Substitutions in a minibinder against a DUF3842 domain-containing protein

The target is a DUF3842 domain-containing protein from Bacillota.

Target sequence: MRDTRPLVVVVDGHGGGMGKALVARLRERLPQVHVRAVGTNSAATEAMLKGGAEDGATGENAVIFNVGKADFVVGSVAILMANGLMGEISPRMAQAVGDSSAIKVLIPANRCGIRIAMGGEQPLRRYLDDCVDLIAAELQT

Starting minibinder sequence: MKTKKEIAQEIRELVEANKDFPWFIIASGDPEIFIAGFTEEEAEALFQILKRMEERKRAAREN

Here is the predicted structure of the unmutated complex.
Amino acid sequence: MRDTRPLVVVVDGHGGGMGKALVARLRERLPQVHVRAVGTNSAATEAMLKGGAEDGATGENAVIFNVGKADFVVGSVAILMANGLMGEISPRMAQAVGDSSAIKVLIPANRCGIRIAMGGEQPLRRYLDDCVDLIAAELQT
Amino acid sequence: MKTKKEIAQEIRELVEANKDFPWFIIASGDPEIFIAGFTEEEAEALFQILKRMEERKRAAREN
């Protein structure tokens, strides 16, 4: 591997909306990292690629392989849970995420406490910025 | 059976015990909010996963 940049693997499922937003924020704030999109399904991977990920892969084997290579694994806390993301996270995928030596940077699964933006805050954006801040802090060491 | 509030406290203590070597990061900063959408069984399962991760990281440090 000739790329010496830290590898940030973003794992998402469903339609990839959270992962797309996370990828976009990482690309904006940390252009020096290698952002790889790994979707549980092709729609999620495509959404994250459209958000600016440099490359991507889809499926159980892709998740297992890439989280084992990553310096950071980022996504919903559900990616640690067998059958998380409504069953899109297989037990093998969840185990691989937990077994990885990567630093895990996780967002709440159901966003409980998140206010809908019809006159209120958008707490998801705060979680995204927290994730990027935490990764940036780790890169300073 | 533990309540979600009790499980959140256990997660909070685990995170504090490992703050010098973060092997995971909870973006919200408050475990009670973090697990609010989980059942009690799911929240307990998460705690057990986090404990197992801590054990592996601790073993790796001692090599």

All structures and effects on binding are computed predictions, presumably reasonable as estimates, and none has been measured.

The first mutant combines A27V, in a binder loop, with F34H, in the binder's second helix. The starting design, which serves as the current lead, cannot be placed reliably on the target, so none of its residues has assignable contacts. Under these substitutions, predicted affinity for the target goes down. The mutant's placement is also uncertain, and no contact explains the loss.

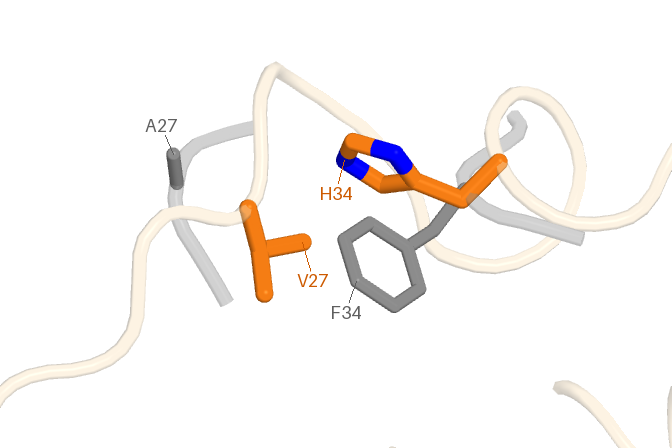
F34H and A27V, with the old binder laid onto the new pose; old side chains are gray, new ones orange and target residues blue, though none is near enough to appear here. These views use one predicted model apiece and draw its polar contacts as dashes; only those that persist from model to model count as bonds in the text.

The second mutant pairs I25M, in the binder's strand, with I49W, in its third helix. Following these substitutions, the complex is predicted to show impaired binding. A more flexible hydrophobic side chain at one site and a bulkier one at the other leave the binding mode unresolved.

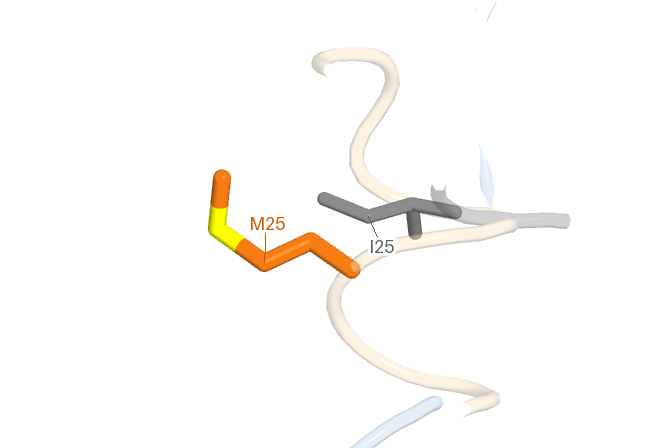
I25M, with the old binder laid onto the new pose and no target residue within drawing range.

I25D places a negative charge on the strand, while E42Y removes one from the third helix. Once both are introduced, the design is expected to become a weaker binder. Aspartate is generally a poor strand former, which may contribute, but there is no dependable interface to examine.

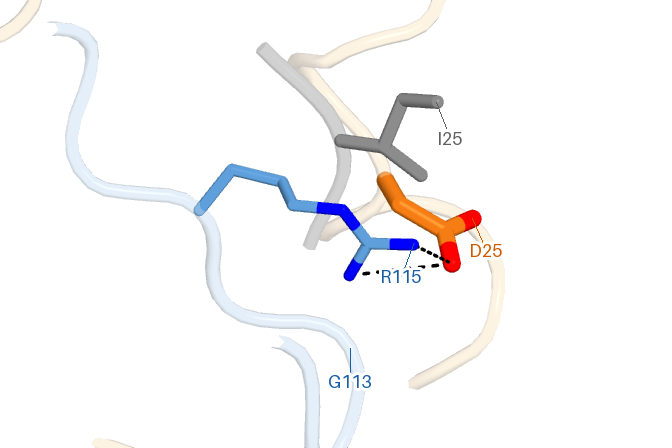
I25D near target G113 and R115, with the old binder overlaid on the new pose.

I25V alone shortens the same strand residue by one carbon and keeps its branching. This variant, set against the current lead, is a weaker predicted binder of the target. Its position remains doubtful, so the cost of this conservative change is unexplained.

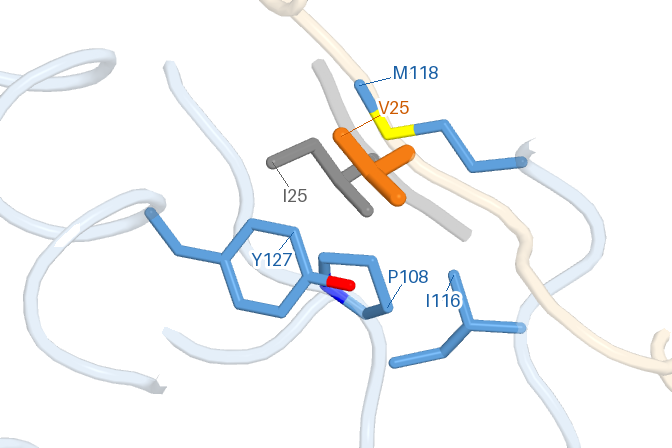
I25V near target P108, I116, M118 and Y127, with the old binder overlaid on the new pose.

A27K and G37L replace two small binder loop residues with larger ones. Under this pair, computed affinity falls. No reliable complex emerges, and the added charge cannot be separated from the loss of a flexible glycine.

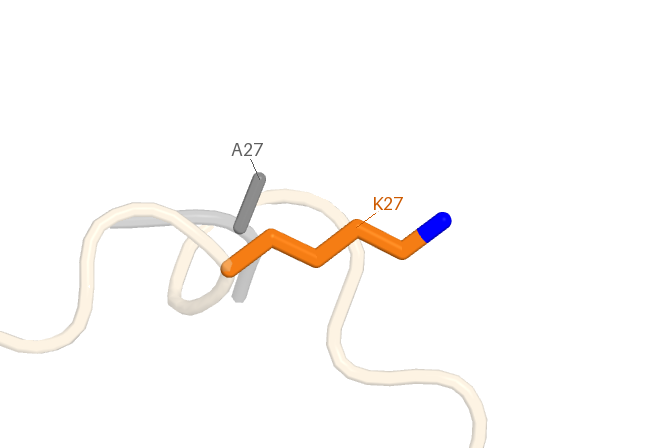
A27K, with the old binder superimposed on the new pose and no target residue close enough to draw.

R56S and K57L remove two positive charges near the end of the binder's third helix. Following these changes, the modelled complex shows poorer binding. The docking is still too uncertain to suggest why.

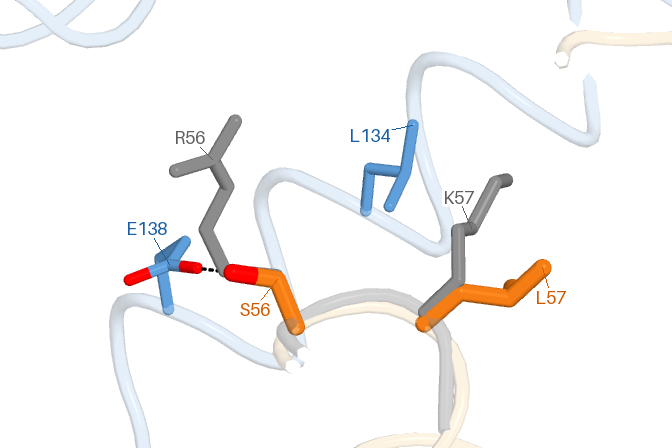
R56S and K57L near target L134 and E138, with the old binder laid onto the new pose.

A45M exchanges a methyl group in the third helix for a long, nonpolar side chain. Once it is introduced, the design is predicted to bind less tightly. Extra hydrophobic reach at this position is not enough to settle the binder on a site.

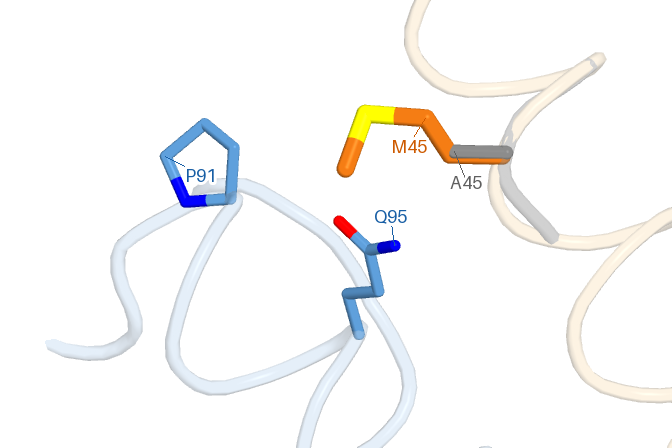
A45M near target P91 and Q95, with the old binder overlaid on the new pose.

P22R and A27E put opposite charges in the loops flanking the binder's strand. Compared with the current lead, this variant is expected to be a weaker binder. Losing proline may loosen the backbone, although the model offers no trustworthy contacts by which to judge either change.

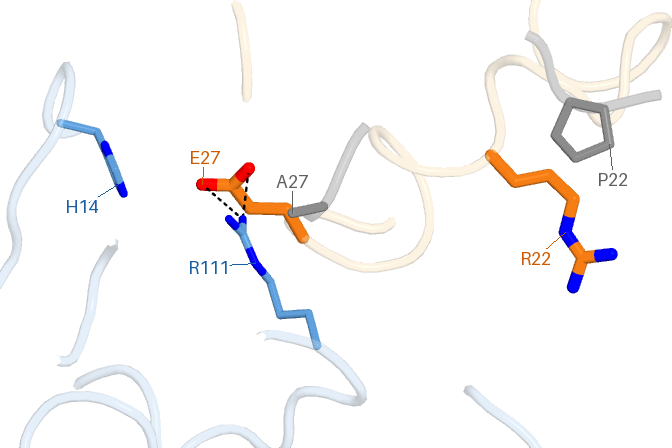
A27E and P22R with target H14 and R111, the old binder superimposed on the new pose.

I33F, in the second helix, and A36V, in the loop after it, both add hydrophobic bulk to the binder. Under these substitutions, predicted affinity declines. The mutant again lacks a well-defined placement, leaving the cause open.

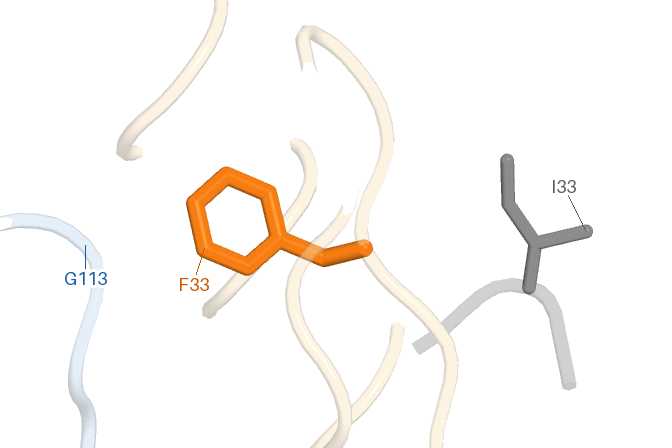
I33F near target G113, with the old binder laid onto the new pose.

F34V and I49V trim hydrophobic side chains in the binder's second and third helices. Following this pair, computed binding is impaired. Lost packing is a possible cause, but no credible pose supports it, and the starting design remains the current lead.

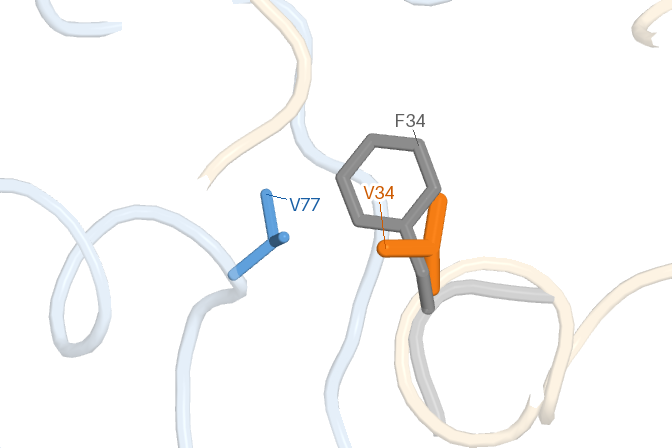
F34V near target V77, with the old binder overlaid on the new pose.

I33D and A45E add an acidic residue to each of those helices, at positions with no assignable contacts so far. Once they are introduced, the design becomes a tighter predicted binder, and both are carried forward. The binder now takes a defined position, with its E45 resting against target M81, while its D33 has no consistent partner. Since methionine at position 45 did not help, length alone seems an unlikely explanation. The new charges may favor one orientation over competing ones, but neither substitution can be credited separately.

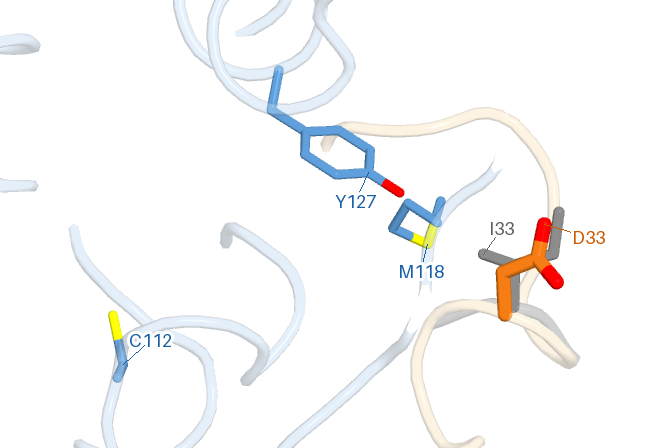
I33D with target C112, M118 and Y127.

The next mutant combines F24Y and F38M. In the current lead, F24 on the strand only grazes target K104, whereas F38, in a loop, lies against target V77, M81 and A109. The variant, set against that lead, is predicted to be a far weaker binder. It no longer docks reliably. A flexible methionine may cover the hydrophobic patch less well than an aromatic ring, though the hydroxyl added at position 24 could also be responsible.

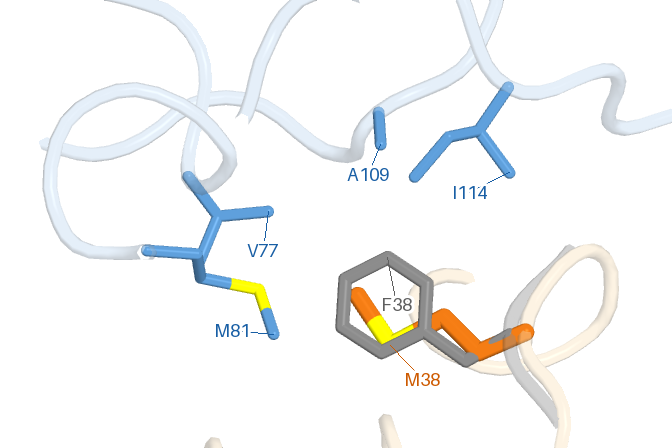
F38M with target V77, M81, A109 and I114, the variant laid onto the earlier design's pose.

S28G removes the side chain of a binder loop residue that touches target Y127 and hydrogen bonds through its backbone to target D130. Under S28G, predicted affinity goes up, and the mutant becomes the current lead. G28 keeps the bond to D130 but gives up the contact with Y127, which now hydrogen bonds to binder D33. Contacts of binder F34 with target I107 and of binder I49 with target M81 disappear. Glycine plausibly provides the room or backbone freedom for D33 to reach the tyrosine, outweighing the lost packing.

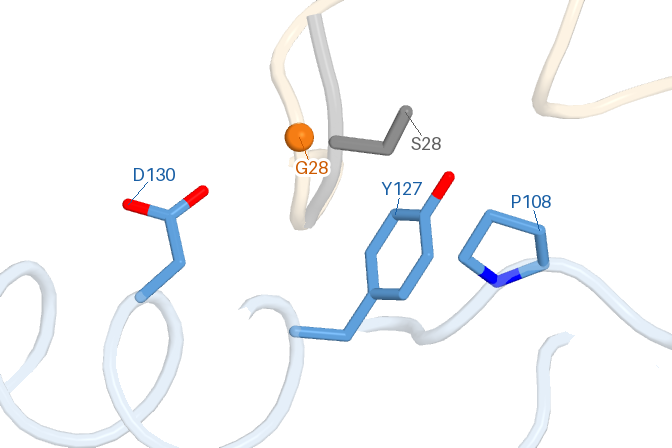
S28G with target P108, Y127 and D130.

A27G and E45I alter two separate parts of the interface. Binder A27 forms a backbone hydrogen bond with target L106 and nestles against target I107 and Y127, while binder E45 leans on target M81. Following these substitutions, the complex shows severely impaired predicted binding. Its geometry becomes uncertain. A glycine next to G28 would remove a packing methyl group and could make the loop too mobile, while branched isoleucine may suit the helix less well than glutamate; the two effects are not separated.

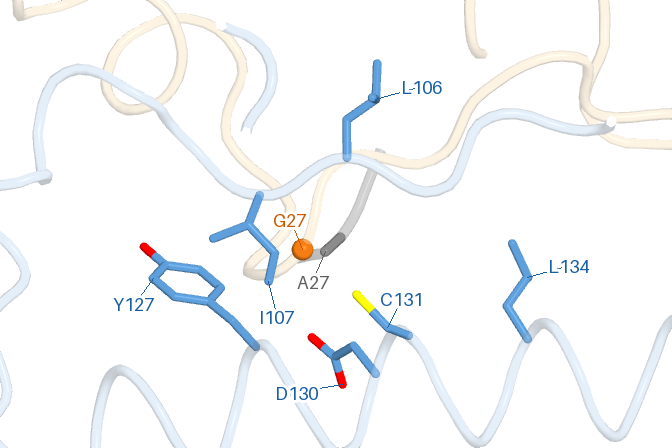
A27G with target L106, I107, Y127, D130, C131 and L134.

A27M alone enlarges the same alanine, beside target L106, I107 and Y127. Once it is introduced, the design is expected to become a much weaker binder. The defined pose is lost, suggesting that methionine does not fit where the two backbones approach closely. A need for alanine would be consistent with the valine, lysine, glutamate and glycine mutants, although each carried a second change and the first three were made before any pose was established.

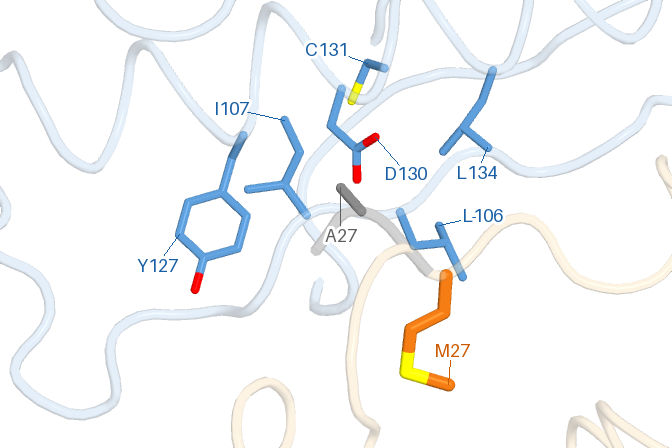
A27M amid target L106, I107, Y127, D130, C131 and L134, the variant laid onto the earlier design's pose.

F34L is next paired with E42H. Binder F34 packs against target V77, L106 and P108, and binder E42 makes only glancing contact with target M81. This variant, set against the current lead, is a stronger predicted binder and replaces it. L34 retains V77 and P108, and H42 still just brushes M81. Elsewhere, binder I25, L46 and M53 gain contacts with target E138, L80 and K104, respectively, while binder A27 loses target Y127. Leucine may let the binder seat more closely while keeping a nonpolar reach that histidine and valine lack. Those were tested in other pairs on the starting design, however, and H42 may share the credit.

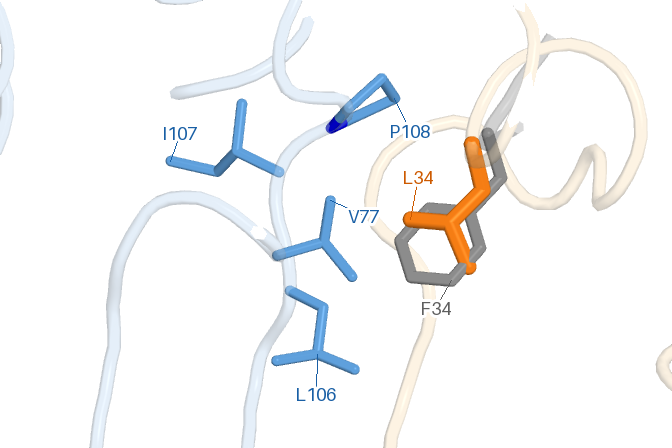
F34L with target V77, L106, I107 and P108.

Another mutant combines N18Q with I25K. N18, in the binder's first helix, has no persistent target contact. Binder I25 forms backbone hydrogen bonds with target K104 and L106, and packs against target I103, L134 and E138. Under these substitutions, computed affinity rises, and both are kept. Q18 also has no steady partner. K25 preserves the backbone bonds, lies along target V105, L134 and E138, and forms a salt bridge with E138. Binder A27 regains target Y127, and binder M53 reaches target L80. Lysine is the likelier contributor, though it is not tested alone: its hydrocarbon stem can pack while its amine meets the acid. Methionine, aspartate and valine, tried here on the starting design, offer no such positive charge.

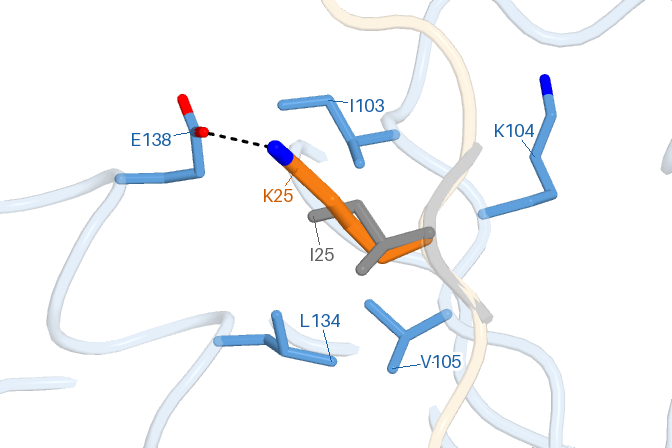
I25K with target I103, K104, V105, L134 and E138.

This last mutant is the best design overall. It carries N18Q, I25K, S28G, I33D, F34L, E42H and A45E, has a confidently modelled interface, and is predicted to bind far better than the starting design.

Final minibinder sequence: MKTKKEIAQEIRELVEAQKDFPWFKIAGGDPEDLIAGFTEEHAEELFQILKRMEERKRAAREN

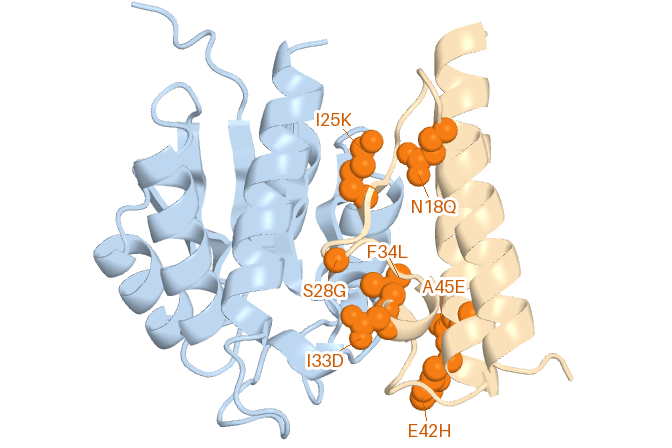
The whole final complex, with the target pale blue, the binder pale orange and side chains that differ from the start as orange spheres.

The predictions favor a binder that pairs with the target's strand, using the backbone of binder W23, K25 and A27 to hydrogen bond with target K104 and L106. Along this binder segment, they favor a long, positive side chain at position 25, facing target E138, alanine at 27, against target I107 and Y127, and glycine at 28, beside target D130. Aspartate suits binder position 33, where in the final model it hydrogen bonds to target Y127 and forms a salt bridge with target R111.

Alongside the strand, the favored design covers the target's nonpolar V77, L80, M81, L106 and P108 with hydrophobic side chains: binder F24, L34, F38, L46, I49 and M53. Binder E45 borders this patch at target M81, and binder R56 forms a salt bridge with target D99. Several of these roles rest on modelled contacts rather than isolated substitutions. The clearest thing to avoid is a large side chain at binder position 27, and the predictions also weigh heavily against combining A27G with E45I, or F24Y with F38M.